# Fitting a nanobody to a fungal plant basic secretory protein

How does a binder get a grip on a surface where polar and charged side chains mingle with hydrophobic ones, and several residues have no side chain at all? That is the problem posed by a patch of helices and glycine-rich loops on the target, a plant basic secretory protein from Agaricomycetes. The binder is a 116-residue nanobody.

The target sequence, possibly one domain of the protein: MNVQNVLLVLRPMPGVAYTTGSRTHKEIHFSVNHIQKSAARAKAEILGVLTHEMVHCFQYNAKGTCPGGLIEGIADWVRLNSGLAPPLWKRGKGNKWDGGYDTTAFFLAWIEEQCGKGTIYQLNAAMNDRPYLESLFQDLTGSSVHELWRLYKLDAASETS

The starting nanobody: EVQLQASGGGLVQAGGSLRLSCAASRSLEDFKILGWYRQAPGKQRELVASINLISVTNYPDSVKGRFAISRDNAENTVYLQMNSLKPEDTAVYYCNTRDNLGREFWGQGTQVTVSS

A model of the two together, with the target as the first chain:
């Protein structure tokens, strides 16, 4: 990784935030409109969104072949694991393991708990300059991603009853 | 430091059974994947069974239905039950663990010899 600079740009814009730039010079653009809407939770929301966007500055993407939902899910997993999740995030939501964001983040958190600490770090590391292979989940956990998702959804469903 | 002590090998007639054991020096819950590999002379080492922290197992077709991996977390021991043994199963068998940092640890091998 060769990131030399990260610039934070606070401006009026739609949405929440995004990350852009070159390999060496990254920019995080953050909506001041979103900060205003967050009012009573502004500090927690700013830290959570920045945590998510900072992951994008450094995370590997398997030479552009990583599923987008996994990219966003890893960023939100770091946010979740840092205690910075917004109050409306819930486990068990979503129909696809790579649906992204909180859907994927809670699934990855379950994998860390059930299949071992460090699994998500290893998943990201395996995508350094190598194409994404679905077999990565089998290699890292001993189970396919589809088996893991099935088991996670069963576990999550038992908690909502 | 991780020590793995494999045992239970020996000479057995075709169609017979053996149970291999691998005693670990640490809690099995420190490892993401526990496995058994074998290597016959002149061949590459190959996986014969694995089990993960949520007890999902994997076997190659050559041993599926005949071999069963299990673990006893209280005894820090991994087992390989080998049934319906064939002369082709003759090999040195190794236990292997993988931790949460991706580091692999190997036991010394135990010889299994299946006579016709």
């Amino acid at each position: 990784m060769n990131v030399q600079n990260v610039l934070l740009v606070l401006r009026p814009m739609p949405g929440v935030a995004y990350t852009t730039g070159s390999r060496t010079h990254k920019e995080i653009h953050f909506s001041v409109n979103h900060i205003q809407k967050s009012a009573a939770r502004a500090k927690a929301e700013i830290l959570g969104v920045l945590t998510h966007e900072m992951v994008h500055c450094f995370q590997y993407n398997a030479k552009g072949t990583c599923p987008g939902g996994l990219i966003e899910g890893i960023a939100d997993w770091v946010r979740l694991n840092s205690g910075l999740a917004p109050p409306l995030w819930k486990r068990g939501k979503g129909n696809k393991w790579d649906g992204g964001y909180d859907t994927t983040a809670f699934f990855l958190a379950w994998i860390e708990e059930q299949c071992g600490k460090g699994t998500i770090y290893q998943l990201n590391a395996a995508m350094n300059d190598r194409p994404y292979l679905e077999s990565l989940f089998q290699d890292l956990t001993g189970s396919s991603v589809h088996e893991l998702w099935r088991l996670y959804k069963l576990d999550a469903a038992s908690e909502t009853s | 430091e991780v020590q793995l002590q494999a045992s239970g090998g020996g000479l057995v007639q075709a169609g017979g059974s053996l149970r291999l054991s691998c005693a670990a020096s640490r809690s099995l819950e420190d490892f993401k994947i526990l496995g058994w590999y074998r290597q016959a002379p002149g061949k590459q080492r190959e996986l014969v069974a694995s089990i993960n922290l949520i007890s999902v197992t994997n076997y190659p077709d050559s041993v599926k239905g005949r071999f069963a991996i299990s673990r006893d977390n209280a005894e820090n021991t991994v087992y390989l039950q080998m049934n319906s043994l064939k002369p082709e199963d003759t090999a040195v068998y190794y236990c292997n663990t993988r931790d949460n940092l991706g580091r692999e640890f190997w036991g010394q091998g135990t010889q299994v010899t299946v006579s016709s």

Every structure and binding outcome here is a prediction, with no measurement behind it. Numbering runs sequentially along each chain and follows no antibody scheme. Each mutant is made from the best design so far, the parent, and compared with it.

## N58E

This replacement turns the neutral amide of binder Asn58, in CDR2, into a longer, negatively charged side chain. The starting nanobody has no reliable placement on the target, so Asn58 has no known partners. Taken on its own, N58E appears to disfavor predicted binding. The mutant cannot be placed either, which leaves the loss unexplained, and Asn58 stays.

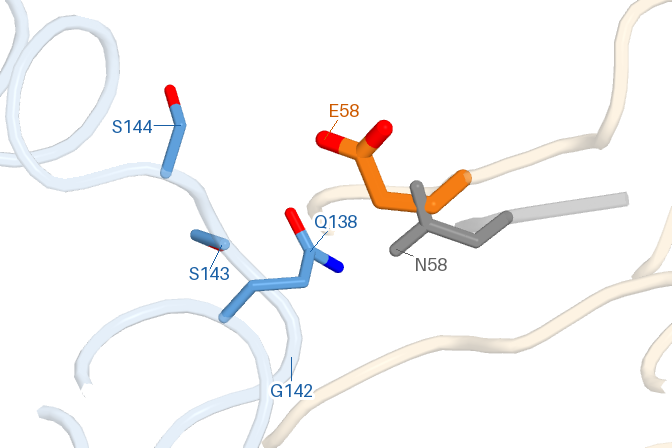
N58E, with the old side chain in gray, the new one in orange, and target Gln138, Gly142, Ser143 and Ser144 in blue. These views use one predicted model apiece and draw its polar contacts as dashes; the description keeps to bonds found in a majority of the models.

## N52H + I54Y

Two aromatic rings enter CDR2 in place of binder Asn52 and Ile54, whose contacts are likewise undefined. The bottom line on the pair is poorer predicted binding. There is still no trustworthy pose from which to read a reason, and neither replacement is kept.

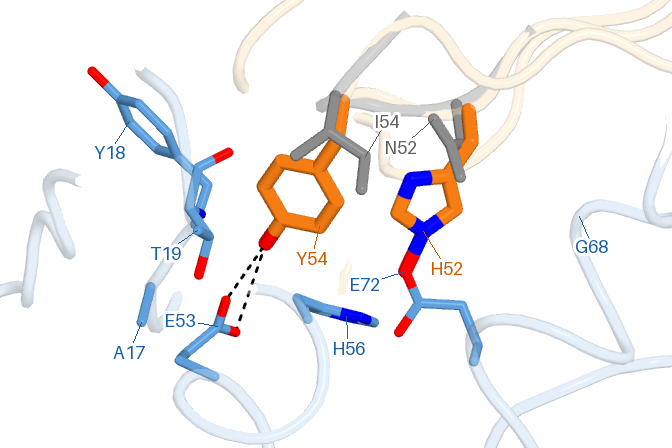
N52H + I54Y, with the old binder laid onto the new pose, near target residues including Tyr18, Glu53, His56 and Glu72.

## L53R

Binder Leu53, another CDR2 residue without assignable contacts, becomes a long, positively charged arginine. When binding to the target is modelled, the result is a gain over the parent.

The nanobody now takes up a defined position, with Arg53 lying against target Cys115. Arginine may suit this spot because its aliphatic stem can pack while its charged tip stays in water. L53R is carried forward.

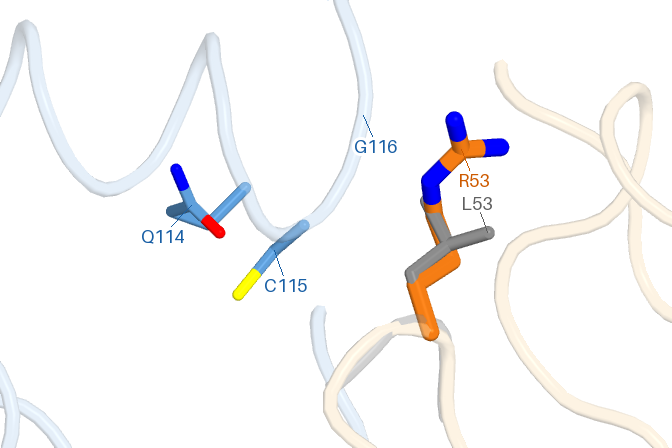
L53R beside target Gln114, Cys115 and Gly116.

## N58S + N100W

In the new parent, binder Asn58 hydrogen-bonds to the backbone of target Gly142, and Asn100 in CDR3 uses its own backbone to bond with target Gln122. The first shrinks to serine and the second grows to tryptophan. Swapping in both is expected to leave a far weaker binder.

The defined pose disappears. A bulky indole could displace the CDR3 backbone from target Gln122, although this mutant alone cannot separate the two replacements. Both are dropped.

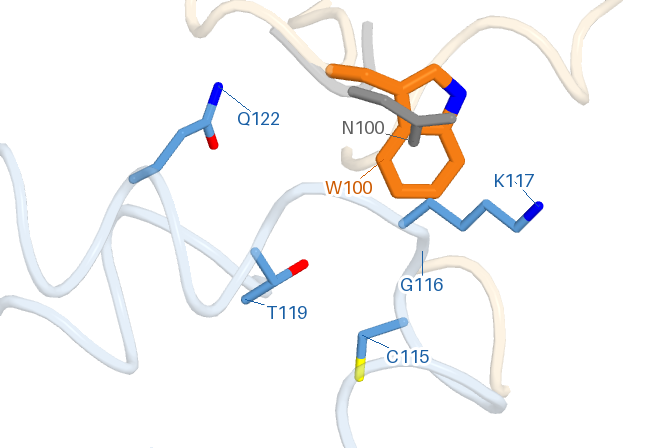
N100W with target Cys115, Gly116, Lys117, Thr119 and Gln122.

## K32R

Binder Lys32, in CDR1, hydrogen-bonds to target Thr119 and Gln122 and to the backbone of target Leu140. Arginine keeps the charge but spreads it over a flat guanidinium group. With K32R in place, the parent is predicted to be outperformed.

Arg32 retains the bond to target Gln122 and reaches the backbone of target Lys117, giving up the other two. The benefit presumably comes from reach and hydrogen-bond geometry. This mutant becomes the parent.

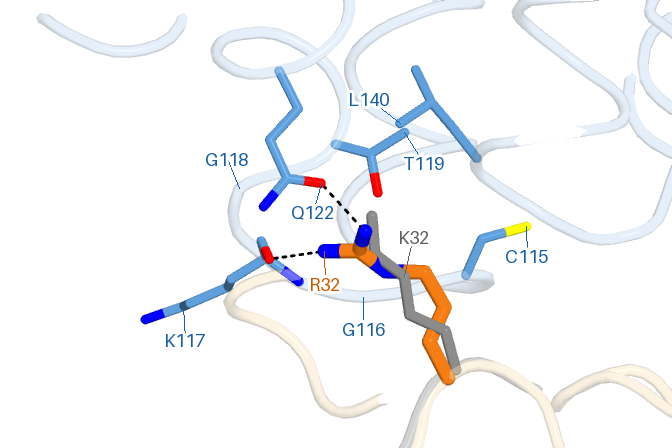
K32R among target residues including Lys117, Thr119, Gln122 and Leu140.

## R32Y

Tyrosine now replaces binder Arg32, the link between target Gln122 and the backbone of target Lys117. By itself, R32Y appears to disfavor binding strongly in the model, and no dependable pose remains. A rigid, neutral ring with one hydroxyl probably cannot stand in for a flexible cation that donates in several directions. Arg32 stays.

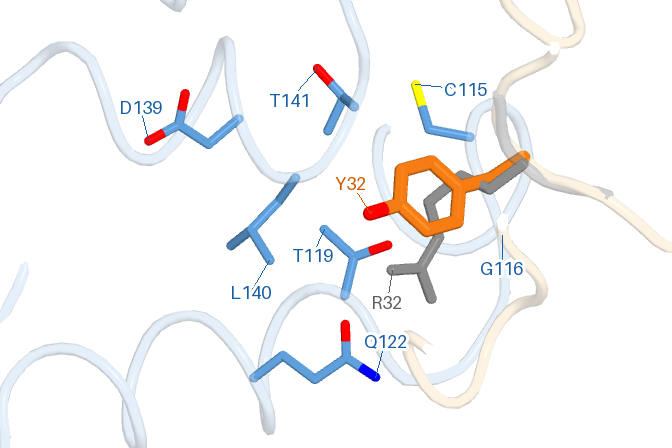
R32Y, with the mutant laid onto the earlier design's pose, near target residues including Thr119, Gln122 and Leu140.

## R53L + G102Y

Binder Arg53, which in this parent only grazes target Gln114, Cys115 and Gly116, reverts to leucine. Alongside it, Gly102 in CDR3, in faint contact with target Gln122, becomes tyrosine. The upshot is much poorer predicted binding.

The nanobody loses its settled position. Undoing the helpful L53R plausibly accounts for some of this, so little can be concluded about tyrosine at 102. The parent is unchanged.

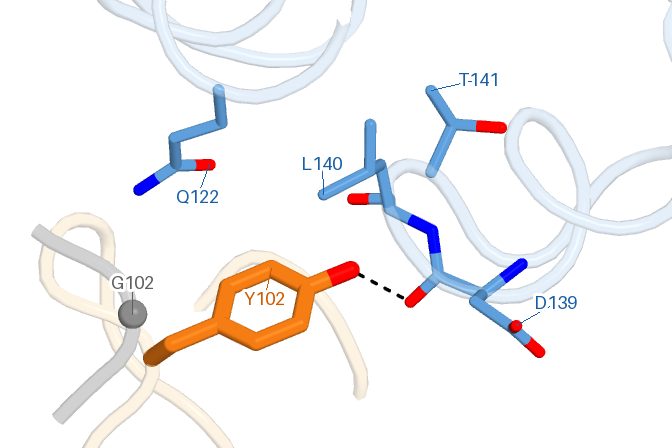
G102Y with target Gln122, Asp139, Leu140 and Thr141.

## R32L + L101I

Leucine replaces binder Arg32, partner of target Lys117 and Gln122. In CDR3, Leu101, whose backbone bonds to target Gln122, becomes its beta-branched isomer, isoleucine. Computed binding for this mutant shows a large loss relative to the parent.

It cannot be placed with confidence. A leucine side chain makes none of arginine's hydrogen bonds, so R32L is the natural suspect, though branching at 101 could also disturb the loop. Neither is retained.

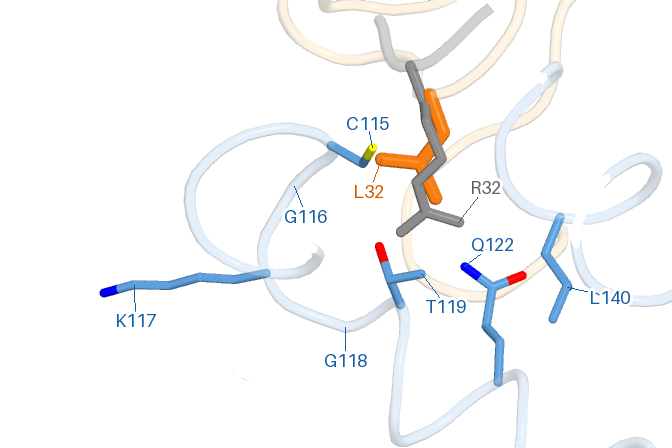
R32L beside the target stretch from Cys115 to Thr119, with Gln122 and Leu140.

## L101S + G102L

This pair effectively moves a leucine one step along CDR3. In the parent, Leu101 meets target Gln122 through its backbone, and Gly102 just brushes the same residue. Swapping in L101S + G102L is predicted to give a far stronger binder.

Leu102 nestles against target Gln122 and Leu140, while Ser101 hardly reaches Gln122. Elsewhere, binder Arg32 adds packing against target Thr119 and a bond to the backbone of target Leu140, and binder Asn52 settles against target Gly142. The leucine probably covers surface that glycine left open and helps seat the other loops, but the serine may contribute too. Both are carried forward.

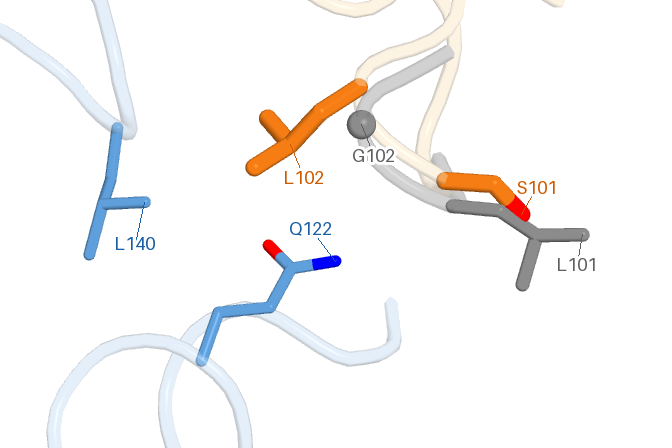
L101S + G102L next to target Gln122 and Leu140.

## S55D

Binder Ser55, a CDR2 residue with no persistent target contact, becomes aspartate. If S55D goes ahead, the parent is roughly matched in predicted binding.

Asp55 finds no steady partner either, so its charge is probably accommodated by water. The packing of binder Asn52 against target Gly142 lapses at no evident cost. The parent keeps Ser55.

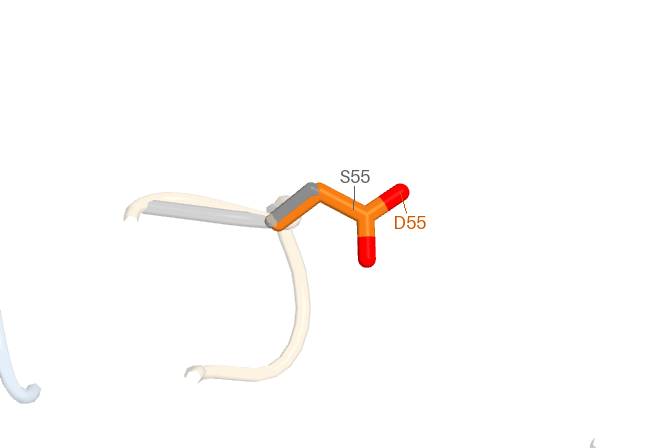
S55D, with no target residue close enough to be drawn.

## R32K + N100I

Binder Arg32 now bonds to target Thr119 and Gln122 and the backbones of target Lys117 and Leu140, and also rests against Thr119. It reverts to lysine, while isoleucine replaces binder Asn100, which lies on target Gly116 and bonds through its backbone to Gln122. Taken together, the two appear to disfavor modelled binding.

Lys32 misses the bond to target Lys117 and the packing against Thr119. Ile100 keeps its backbone bond but no longer lies on target Gly116. Either loss could matter, and the first agrees with the earlier preference for arginine. Both replacements are discarded.

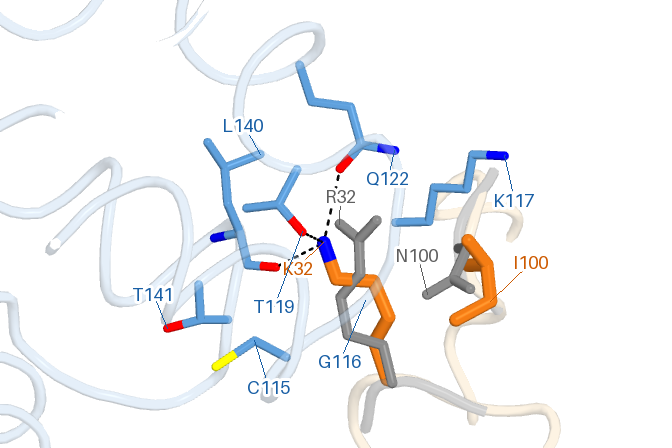
R32K + N100I with target residues including Gly116, Lys117, Thr119, Gln122 and Leu140.

## R98E

Binder Arg98, in CDR3, hydrogen-bonds to the backbone of target Asp139, and glutamate reverses its charge. The bottom line on R98E is far poorer predicted binding, with no reliable pose.

A carboxylate cannot donate to a backbone carbonyl, and it may also be repelled by the acidic side chain of target Asp139. Arg98 stays.

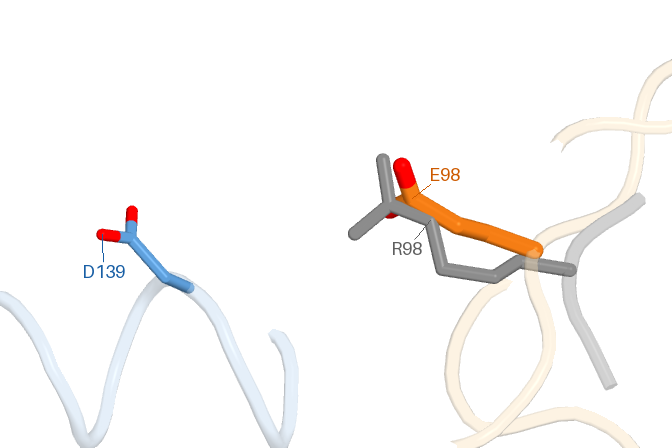
R98E beside target Asp139.

## N100D

Binder Asn100, resting on target Gly116 with its backbone bonded to target Gln122, becomes aspartate, nearly the same shape but negatively charged. The computed result for binding is a gain over the parent.

Asp100 preserves both contacts. Binder Arg53 shifts from packing against target Cys115 to bonding with its backbone, and binder Asn52 loses its packing against target Gly142. The new bond may explain the gain, as may attraction between Asp100 and nearby target Lys117, although no salt bridge is seen. N100D joins the parent.

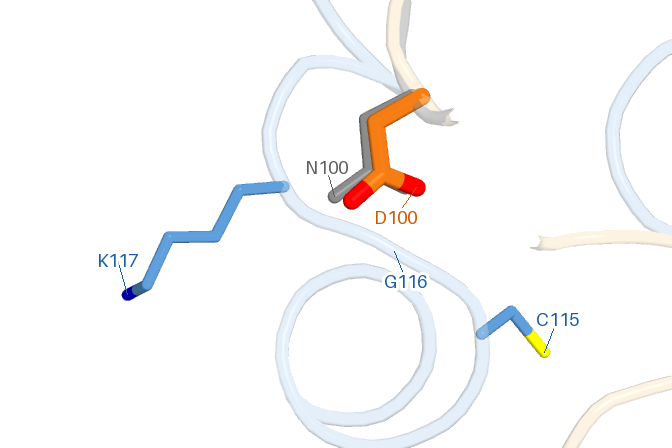
N100D with target Cys115, Gly116 and Lys117.

## D100S

Serine now shortens binder Asp100 and removes its charge, at the position that contacts target Gly116 and Gln122. Swapping in D100S is expected to leave a much weaker binder.

The backbone bond to target Gln122 survives, but the packing on Gly116 goes, and binder Arg53 returns from bonding with target Cys115 to leaning on it. Since isoleucine also lost the Gly116 contact, the flat end group shared by asparagine and aspartate may be what fits this loop. Asp100 is retained.

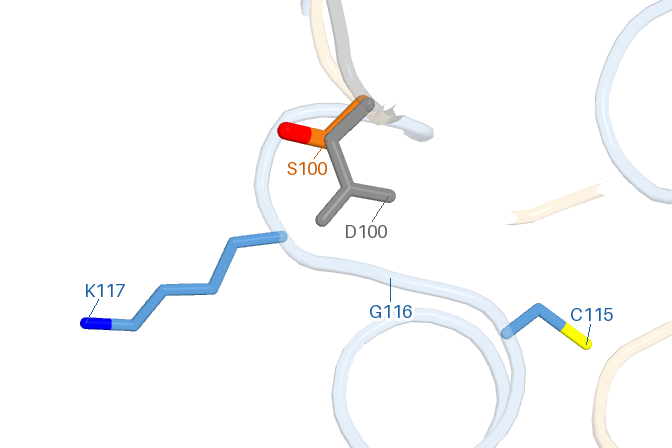
D100S alongside target Cys115, Gly116 and Lys117.

## N58F

Phenylalanine replaces binder Asn58, putting a nonpolar ring where an amide bonds to the backbone of target Gly142. With N58F in place, predicted binding is about level with the parent's.

Phe58 only skims target Gln138. The Gly142 bond is gone, as is one between binder Asn52 and target Ser143, which suggests that neither is essential. The replacement is not adopted.

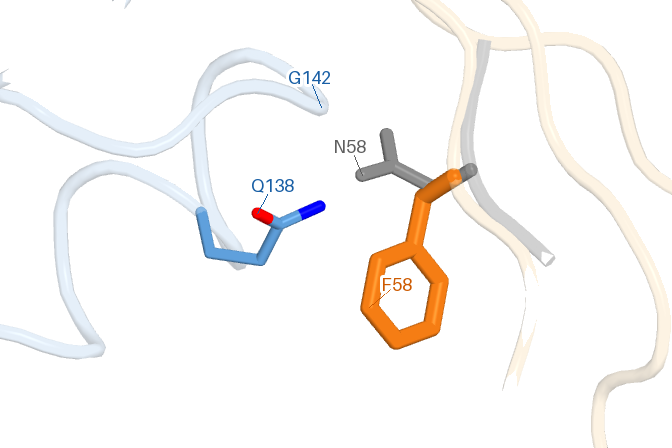
N58F near target Gln138 and Gly142.

## N58S

Serine returns to binder position 58, this time alone, replacing the asparagine bonded to target Gly142. On its own, N58S appears to be neutral for predicted binding.

Ser58 keeps that backbone bond and adds one to target Gln138, perhaps gaining little over the bonds it would make to water. This tolerance points to tryptophan as the likelier cause of the N58S + N100W loss, although the parent has changed since then. Asn58 remains.

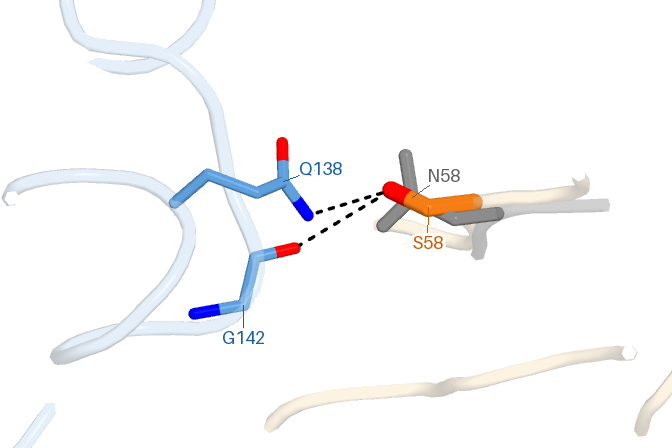
N58S with target Gln138 and Gly142.

## R32W + V56T

Tryptophan replaces binder Arg32, with its bonds to target Lys117, Thr119, Gln122 and Leu140. In CDR2, threonine replaces Val56, which sits against target Glu147. The net result is much poorer computed binding.

No convincing pose survives. As with tyrosine and leucine, losing the charged donor at 32 is a likely cause, though this pairing cannot show what the threonine contributes. The parent stands.

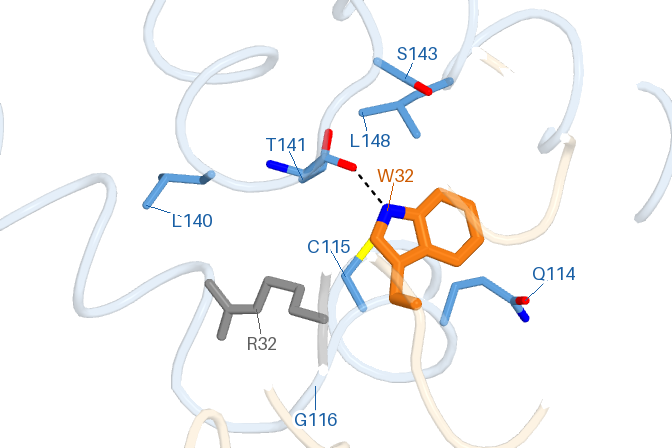
R32W among target residues including Cys115, Gly116, Leu140 and Thr141.

## V56T

Here the only change is to binder Val56, where the side chain touching target Glu147 trades a methyl for a hydroxyl. Modelled binding comes out at about parity with the parent.

Thr56 packs against target Ser143 and Glu147 and hydrogen-bonds to both, while packing on target Gly142 passes from binder Ile33 to Asn52. The new bonds may merely repay the cost of removing water from the hydroxyl. The result implicates R32W in the previous loss, and Val56 is kept.

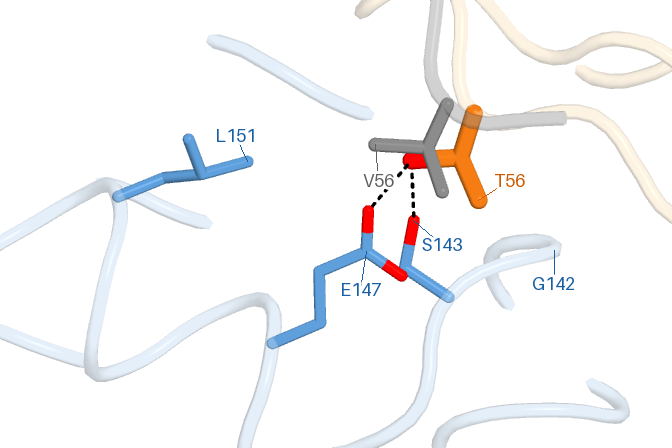
V56T with target Gly142, Ser143, Glu147 and Leu151.

## K32R + L53R + N100D + L101S + G102L

The best design overall is the parent established by N100D, which carries these five replacements. It is predicted to bind far better than the starting nanobody, and its interface is modelled with confidence.

Its sequence: EVQLQASGGGLVQAGGSLRLSCAASRSLEDFRILGWYRQAPGKQRELVASINRISVTNYPDSVKGRFAISRDNAENTVYLQMNSLKPEDTAVYYCNTRDDSLREFWGQGTQVTVSS

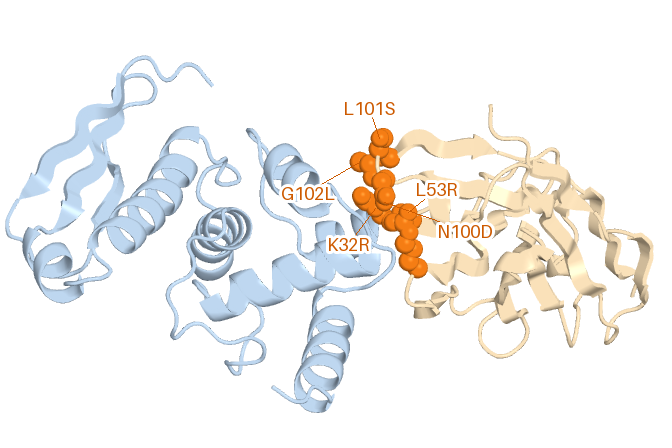
The whole final complex, with the target in pale blue, the binder in pale orange, and side chains that differ from the start as orange spheres.

## What this target asks of a binder

The predictions favor long, positively charged donors that reach the target's backbone. Binder Arg32 is central, joining the backbones of target Lys117 and Leu140 while bonding to Thr119 and Gln122. Lysine is a weaker substitute in the models, and every mutant with an aromatic residue or leucine there loses its pose. Arginine is also favored at binder position 98, for the backbone of target Asp139, and at 53, for that of target Cys115.

In CDR3, the models prefer aspartate at 100, against target Gly116, and the combination of Ser101 with Leu102, whose side chain covers target Gln122 and Leu140. Binder Ile33 and Ile54 add packing, the first on target Thr141 and Gly142 and the second on target Gln114, but neither is tested alone. Binder positions 55, 56 and 58 are forgiving in the later parents, and extra hydrogen bonds from the last two bring no predicted gain.

The predictions argue against removing the guanidinium at 32, reversing the charge at 98, and putting serine, or probably a bulky hydrophobic residue, at 100.